Changing a Minibinder Against a Bacterial Peroxiredoxin

The target is a bacterial peroxiredoxin, a type of enzyme that reduces peroxides.

Target sequence: MKAIGKSSWQGSWKTGNGTISTDTPAVQGLAYSYETRFVEESGASPEELLAAAHASCFNQALANNFDMVGLQAEDISTSVAVDFGISDAGLPTIYGSHITVEARVPGIDAATFADRAQRAADGCTISRIMNCEITLEAKLLGPADGADAETVSA

The starting binder is a helical minibinder of 85 residues: GEKERQERIDYLADLFFRIFGQIYKNALHEVGGDRKKAKKVFLREARKFMRRQLNVVKKTPERKEIFRKALEIALKAMLEVIANQ

This is the structural model for those sequences.
Amino acid sequence: MKAIGKSSWQGSWKTGNGTISTDTPAVQGLAYSYETRFVEESGASPEELLAAAHASCFNQALANNFDMVGLQAEDISTSVAVDFGISDAGLPTIYGSHITVEARVPGIDAATFADRAQRAADGCTISRIMNCEITLEAKLLGPADGADAETVSA
Amino acid sequence: GEKERQERIDYLADLFFRIFGQIYKNALHEVGGDRKKAKKVFLREARKFMRRQLNVVKKTPERKEIFRKALEIALKAMLEVIANQ
Repeated sequence: MKAIGKSSWQGSWKTGNGTISTDTPAVQGLAYSYETRFVEESGASPEELLAAAHASCFNQALANNFDMVGLQAEDISTSVAVDFGISDAGLPTIYGSHITVEARVPGIDAATFADRAQRAADGCTISRIMNCEITLEAKLLGPADGADAETVSA
Repeated sequence: GEKERQERIDYLADLFFRIFGQIYKNALHEVGGDRKKAKKVFLREARKFMRRQLNVVKKTPERKEIFRKALEIALKAMLEVIANQ
């Protein structure tokens, strides 16, 4: 089975514009460009889409990890920061993908939560194809907000 | 030569400008679109990025200076865009 992404581009690298879609109707014509329209709420970047894909992949891997220990999350909220820069050779480069997650999981203890979060960070399909540093910061929320957070690194 | 060096600076400046655009977009989102607050956040995050970027370049002082000039060009260009919004 294949998941198909599509993109169009027209014009120069700096002054042109393009679209991002999936072959199914899930993503339809999301605009993007080099120009300063990044400073307005009108477009996306390849780095943002990769970050969103990693975050969603991680969420499902984490939910499955909770299932494996007989638990279910009430809420999982994940943010991924893709660390993008320019290498010493002058090439655009992704240096890392940094996962931050908060979850409320009735019945879980902190040690089990940390272990399952780390397994999800290591084992999700997008994590396994990334050739960069992956880090994890995971916080277990209590039944009432304010339970102490535990942080793990990838 | 000098022409090749300047072309490298200009190319890198274009790449860094794109990155600063994303940093400002992130700053705007963080502060709910408040442009004055977003400029402050942008400056903080852009300077963090510049420090990290210059620390990555360690092979020669000349290459570091090329990156520094490109970063400065891109930052000034982005600040002009922000000021004109």

The target's site spans the loop residues Trp13 and Lys14, a loop from Tyr34 to Ser45, a helix bearing Glu47 and Glu48, and two strands with their connecting turn, from Asp83 to Tyr95. Every structure and binding outcome here is computed, not measured. Each mutant is made from, and compared with, the best design so far, called the incumbent. Changed residues always belong to the binder, and the residues they contact to the target.

Problem. Lys25 forms a salt bridge with Glu48 and a hydrogen bond to the Gly43 backbone. Gln53 rests against Ile86 and bonds to its backbone. What follows from Lys25 to His with Gln53 to Leu?

Solution. Predicted affinity falls sharply, and no reliable pose emerges. Histidine is shorter and mostly uncharged, and leucine's side chain cannot hydrogen bond, so either change could be responsible.

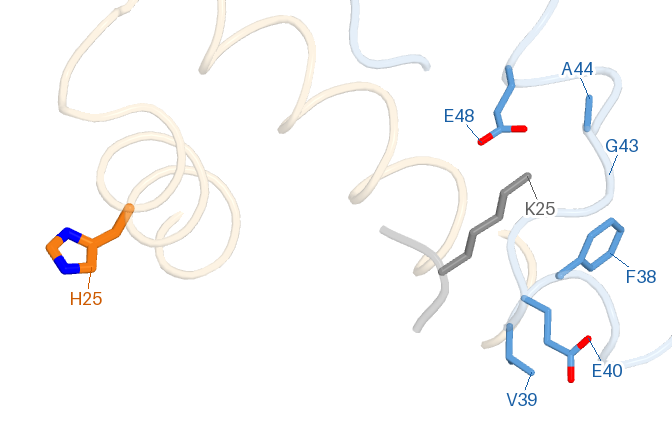
Lys25 to His, overlaid on the earlier pose near Gly43 and Glu48, with the old side chain gray, the new orange and the target's residues blue. These views use one predicted model apiece and draw its polar contacts as dashes; the text goes by what most predictions agree on, which may be fewer bonds.

Problem. Tyr24, in the first helix, lies against Val39. What does Tyr24 to Gln do?

Solution. Predicted affinity falls steeply, leaving the binder's placement uncertain. A flexible amide may be a poor substitute for a ring beside this nonpolar residue.

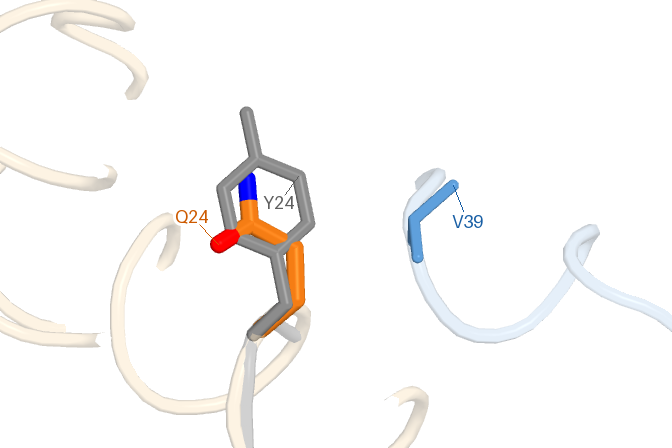
Tyr24 to Gln, overlaid on the earlier pose beside Val39.

Problem. Arg18 leans on Tyr34 and pairs with the charge of Glu47. How does Arg18 to Lys fare?

Solution. Predicted affinity holds about level, and the incumbent stays. Lysine keeps the Tyr34 contact without the salt bridge, suggesting that this bridge contributes little.

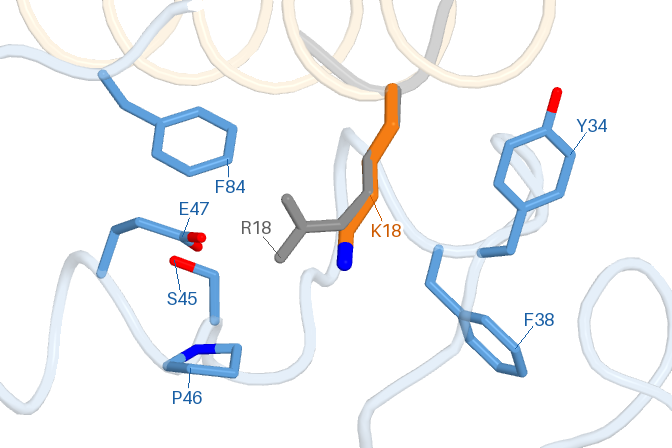
Arg18 to Lys, with Tyr34 and Glu47.

Problem. Leu15 nestles among Trp13, Ile86 and Pro92, while Val57 grazes Asp88. What comes of Leu15 to Ile with Val57 to His?

Solution. There is a large fall in predicted affinity, with no dependable pose. Isoleucine's earlier branching might fit the hydrophobic patch badly, or histidine might crowd the turn.

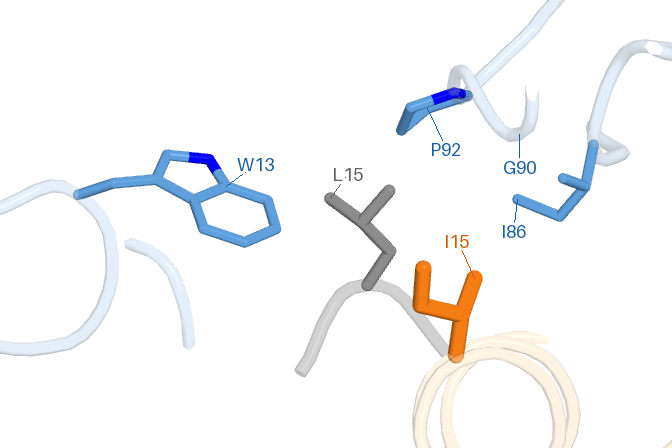
Leu15 to Ile, with Trp13, Ile86 and Pro92.

Problem. Arg18 still meets Tyr34 and Glu47, and Val56 in the second helix touches Tyr95. What about Arg18 to Tyr with Val56 to Pro?

Solution. Predicted affinity is essentially unchanged, so neither is kept. The tyrosine packs against Tyr34 and Phe84 and hydrogen bonds to Glu47, while proline makes no lasting contact. The binder's Gln22 loses its bond to Glu48, and its Arg63 a salt bridge to Asp88. Gains and losses may cancel.

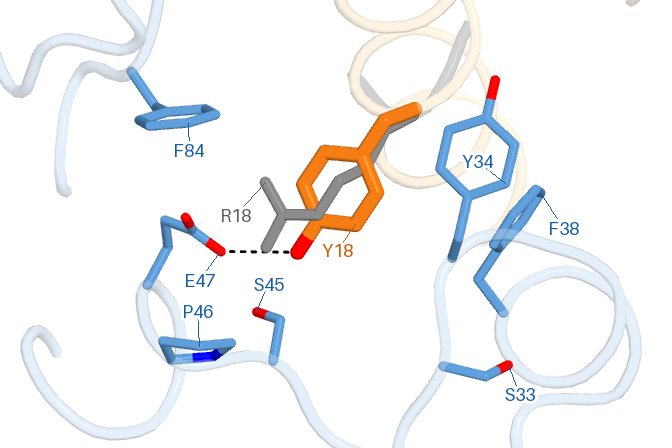
Arg18 to Tyr, with Tyr34, Glu47 and Phe84.

Problem. Lys58, in a binder loop, only brushes Asp88. What is the effect of Lys58 to Ala?

Solution. Predicted affinity rises, and this mutant becomes the incumbent. Alanine also just brushes Asp88, but elsewhere the binder's Leu12 now meets Gly90, its Arg52 meets Tyr95 and its Val57 meets Ser87, although Arg63 loses its salt bridge. The smaller side chain perhaps lets the binder settle differently.

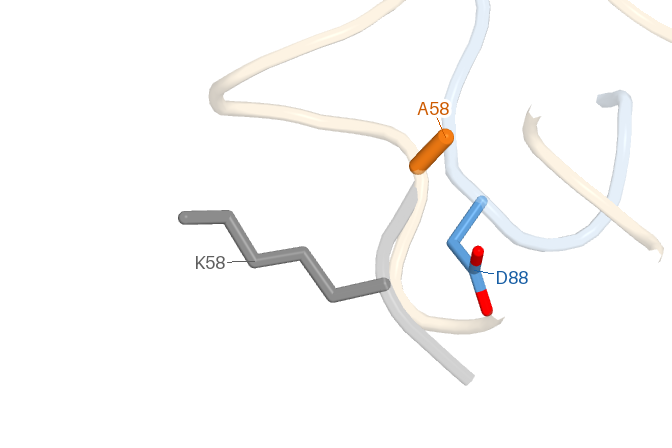
Lys58 to Ala beside Asp88, with the old binder overlaid on the new pose.

Problem. Phe16 and Gln53 both contact Ile86, the glutamine through a backbone hydrogen bond as well. How do Phe16 to Met and Gln53 to Val perform together?

Solution. Predicted affinity falls a long way, and the pose is unreliable. Both mutants lacking the Gln53 amide fare badly, which hints that its bond matters, but each carries a second change.

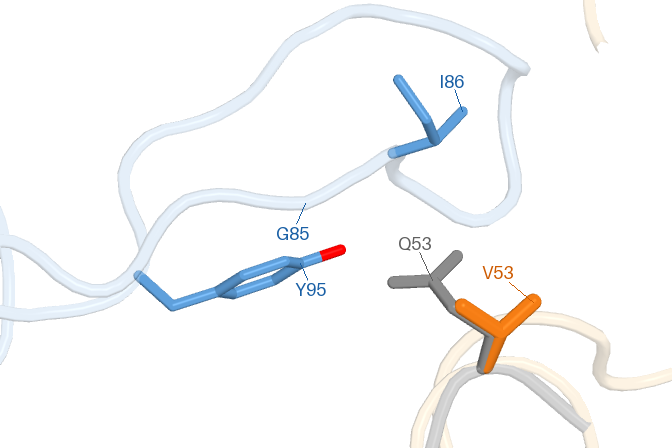
Gln53 to Val, overlaid on the earlier pose near Gly85, Ile86 and Tyr95.

Problem. Asp14 touches Trp13 and Tyr34, bonds to the latter through backbone, and forms a salt bridge with Lys14. Phe67 skims Ile86 through Asp88. What happens with Asp14 to Tyr and Phe67 to Tyr?

Solution. Predicted affinity falls heavily, without a trustworthy pose. Losing the charge pair is one plausible cause, and the hydroxyl added at 67 is another.

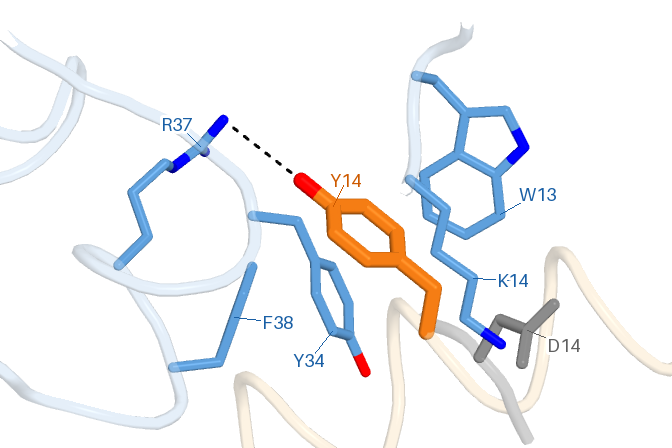
Asp14 to Tyr, with Trp13, Lys14 and Tyr34.

Problem. Gly21 lightly touches Thr36, and Tyr24 currently has no stable target contact. Where do Gly21 to Ala and Tyr24 to Ile lead?

Solution. They lead to a steep fall in predicted affinity and an unresolved pose. The added methyl may lack room, or tyrosine may support the binder's shape; the contacts cannot decide.

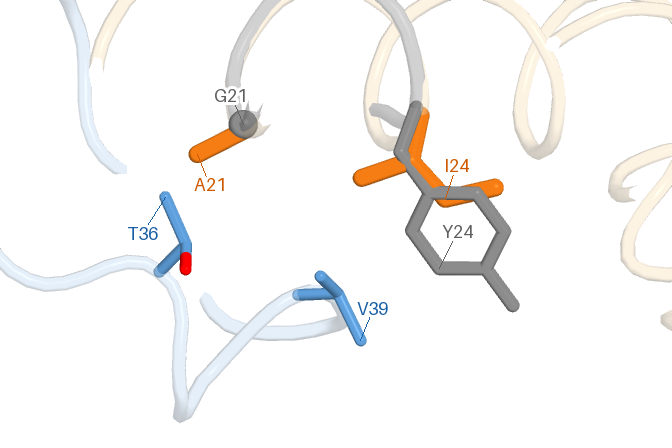
Gly21 to Ala and Tyr24 to Ile, overlaid on the earlier pose near Thr36 and Val39.

Problem. Val57 now sits against Ser87 and Tyr95. What does Val57 to Ser bring?

Solution. Predicted affinity falls. Serine hydrogen bonds to Tyr95, and the binder's Arg63 regains its salt bridge, but these apparently do not repay the lost nonpolar packing.

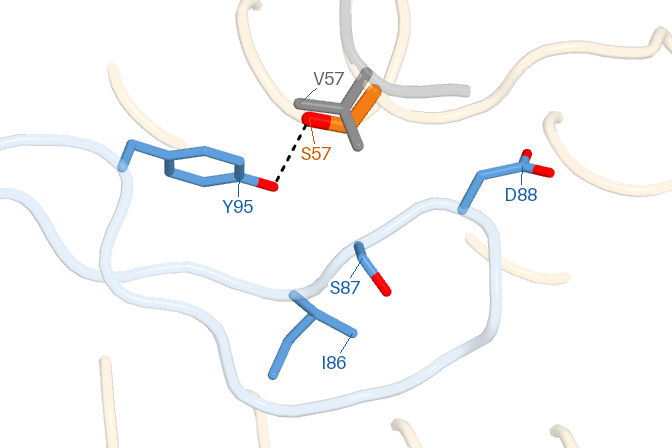
Val57 to Ser, with Ser87 and Tyr95.

Problem. Val81, in the third helix, has no persistent contact with the target. What results from Val81 to Lys?

Solution. Predicted affinity rises, and the change is carried forward. Lysine lies along Glu35 and Phe38, forms a salt bridge with Glu35 and bonds to the Thr36 backbone. Its length and charge probably secure a loop that valine could not reach. The binder's Lys25 also gains Ser42, its Leu28 gains Phe38, and its Arg63 bridges to Asp88 again.

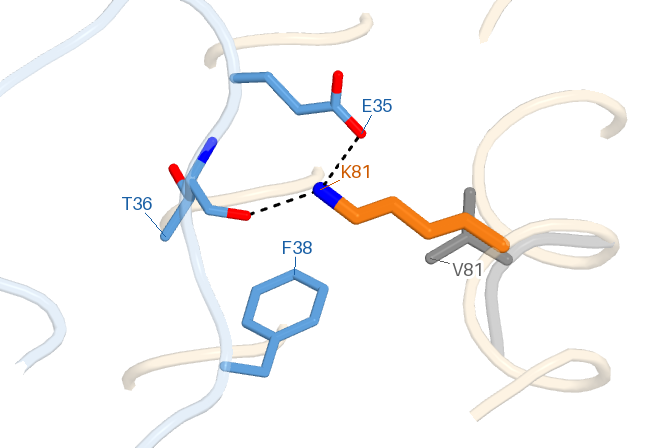
Val81 to Lys, with Glu35, Thr36 and Phe38.

Problem. Arg63 holds Asp88 by packing, a salt bridge and a hydrogen bond to its backbone, while Phe67 skims the same turn. What of Arg63 to His with Phe67 to Tyr?

Solution. Predicted affinity falls drastically, and no convincing pose appears. Histidine may be too short, but Phe67 to Tyr has now featured in two large falls and could itself be the cause.

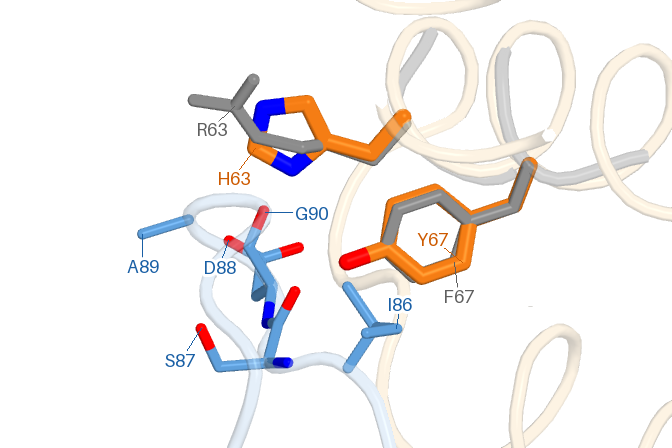
Arg63 to His and Phe67 to Tyr, overlaid on the earlier pose near Ile86, Ser87 and Asp88.

Problem. Tyr11 rests on Trp13. How does the design respond to Tyr11 to Arg?

Solution. Predicted affinity falls sharply, and the pose becomes uncertain. In this incumbent, the contact between the two rings may be hard to spare.

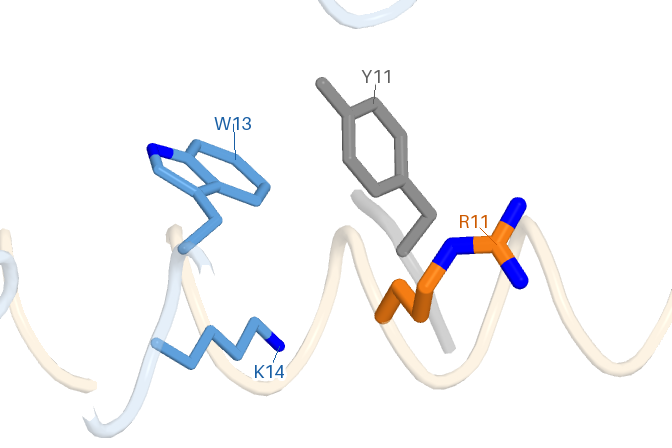
Tyr11 to Arg, with Trp13 and Lys14.

Problem. Tyr24 now lies against Phe38. What is the outcome of Tyr24 to Trp?

Solution. Predicted affinity falls. Tryptophan scarcely reaches Phe38, the binder's Lys25 loses its packing on that loop, and its Arg18 comes near the like-charged Arg37. Together with the glutamine and isoleucine mutants, this suggests that tyrosine's particular shape suits the position.

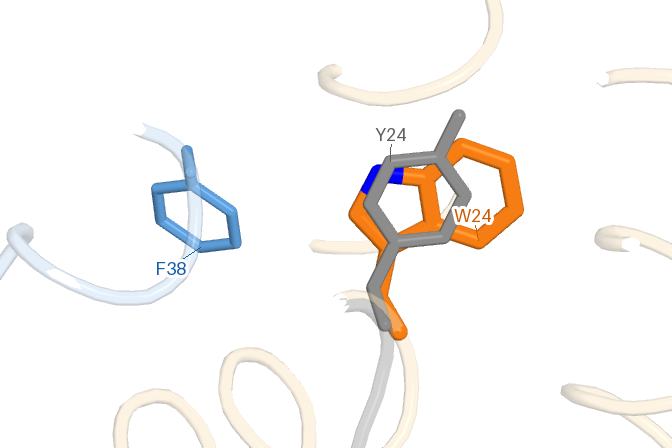
Tyr24 to Trp, beside Phe38.

Problem. Neither Arg8 in the first helix nor Arg35 in the second holds a target contact. What do Arg8 to Glu and Arg35 to His do?

Solution. Predicted affinity rises, and both join the incumbent. Neither new residue engages the target, and the binder's Arg63 loses its salt bridge, so contacts do not explain the gain. Reduced positive charge is one possibility.

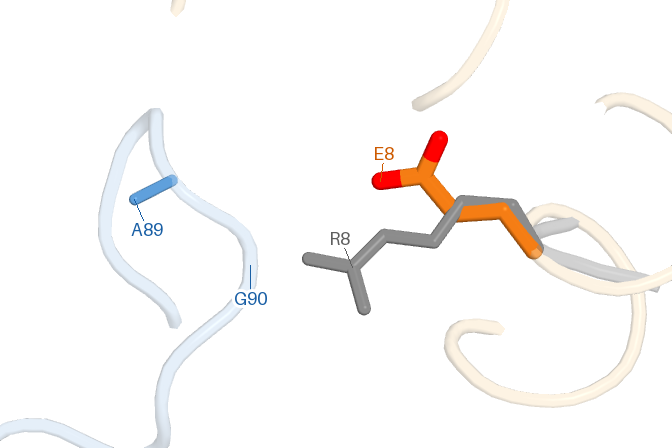
Arg8 to Glu, with Ala89 and Gly90.

Problem. Lys25 touches Thr36, bonds to Ser42 and the Gly43 backbone, and pairs with Glu48. Thr60, in a loop, has no regular partner. What follows from Lys25 to Met with Thr60 to His?

Solution. The fall in predicted affinity is large. Methionine packs against Thr36, Phe38 and Ser42 but makes none of lysine's polar contacts, and histidine only grazes Asp88. The binder's Gln22 also lets go of Ser45 and Glu48. Losing this polar network is the likelier cause, though neither change is tested alone.

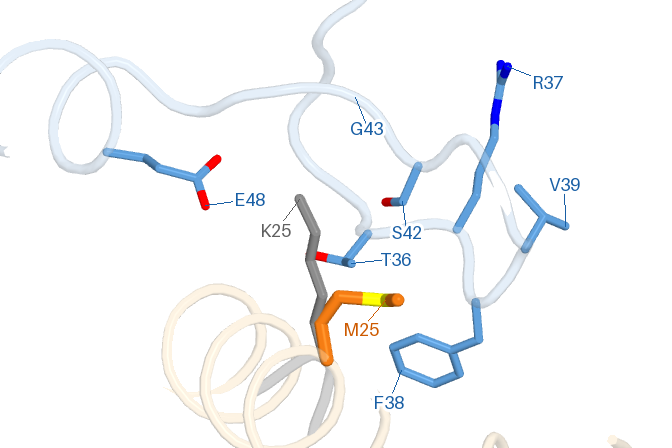
Lys25 to Met, with Thr36, Ser42, Gly43 and Glu48.

Problem. Tyr11 contacts Trp13, and Leu28 contacts Phe38. How does Tyr11 to Arg fare alongside Leu28 to Phe?

Solution. Predicted affinity rises, and both changes are kept. Arginine bonds to the Gly90 backbone, phenylalanine covers Phe38 and Val39, and the binder's His29 gains Glu40 and the Val39 backbone. Tyr11 to Arg fared badly alone, so its effect seems to depend on context. The broader ring at 28 may compensate, or the intervening changes at 8 and 35 may make the extra charge tolerable.

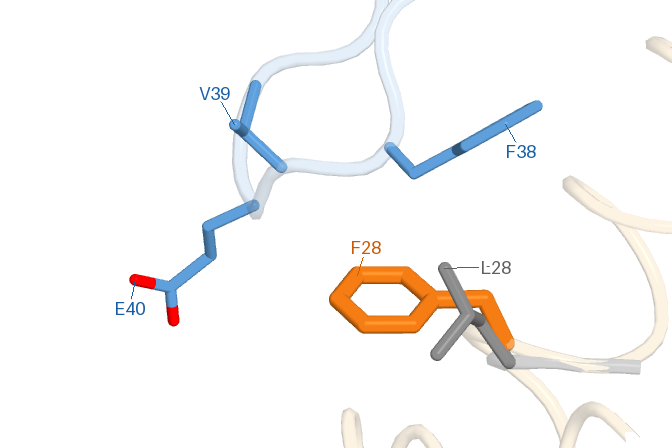
Leu28 to Phe, with Phe38, Val39 and Glu40.

This last mutant is the best overall, with a confidently modelled interface and predicted affinity far above the start. It carries Arg8 to Glu, Tyr11 to Arg, Leu28 to Phe, Arg35 to His, Lys58 to Ala and Val81 to Lys.

Final sequence: GEKERQEEIDRLADLFFRIFGQIYKNAFHEVGGDHKKAKKVFLREARKFMRRQLNVVAKTPERKEIFRKALEIALKAMLEKIANQ

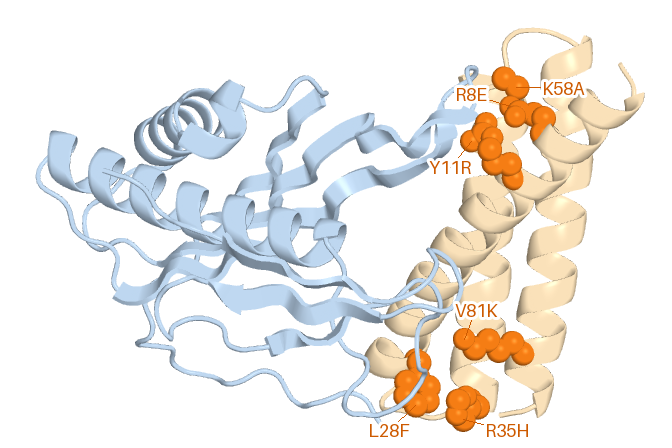
The final complex, with the target pale blue, the binder pale orange and the side chains that differ from the start as orange spheres.

What does this target want from a binder? The predictions favor a hydrophobic face, with the binder's Leu15, Phe16 and Ile19 around the target's Ile86, and its Val57 against the target's Ser87 and Tyr95. Beside the target's Phe38, they favor tyrosine at binder position 24, phenylalanine at 28 in the final context, and a lysine at 81 that reaches the target's Glu35.

They also favor keeping the binder's polar anchors: Asp14 for the target's Lys14, Gln22 and Lys25 for its Glu48, Gln53 for its Ile86 backbone and Arg63 for its Asp88 backbone. That evidence comes from contacts and paired changes, so it is less certain. Binder position 18 is tolerant, and alanine suits 58. The predictions argue against serine at 57, replacing Tyr24, introducing Arg11 in isolation and, more tentatively, tyrosine at 67 or an uncharged residue at 25.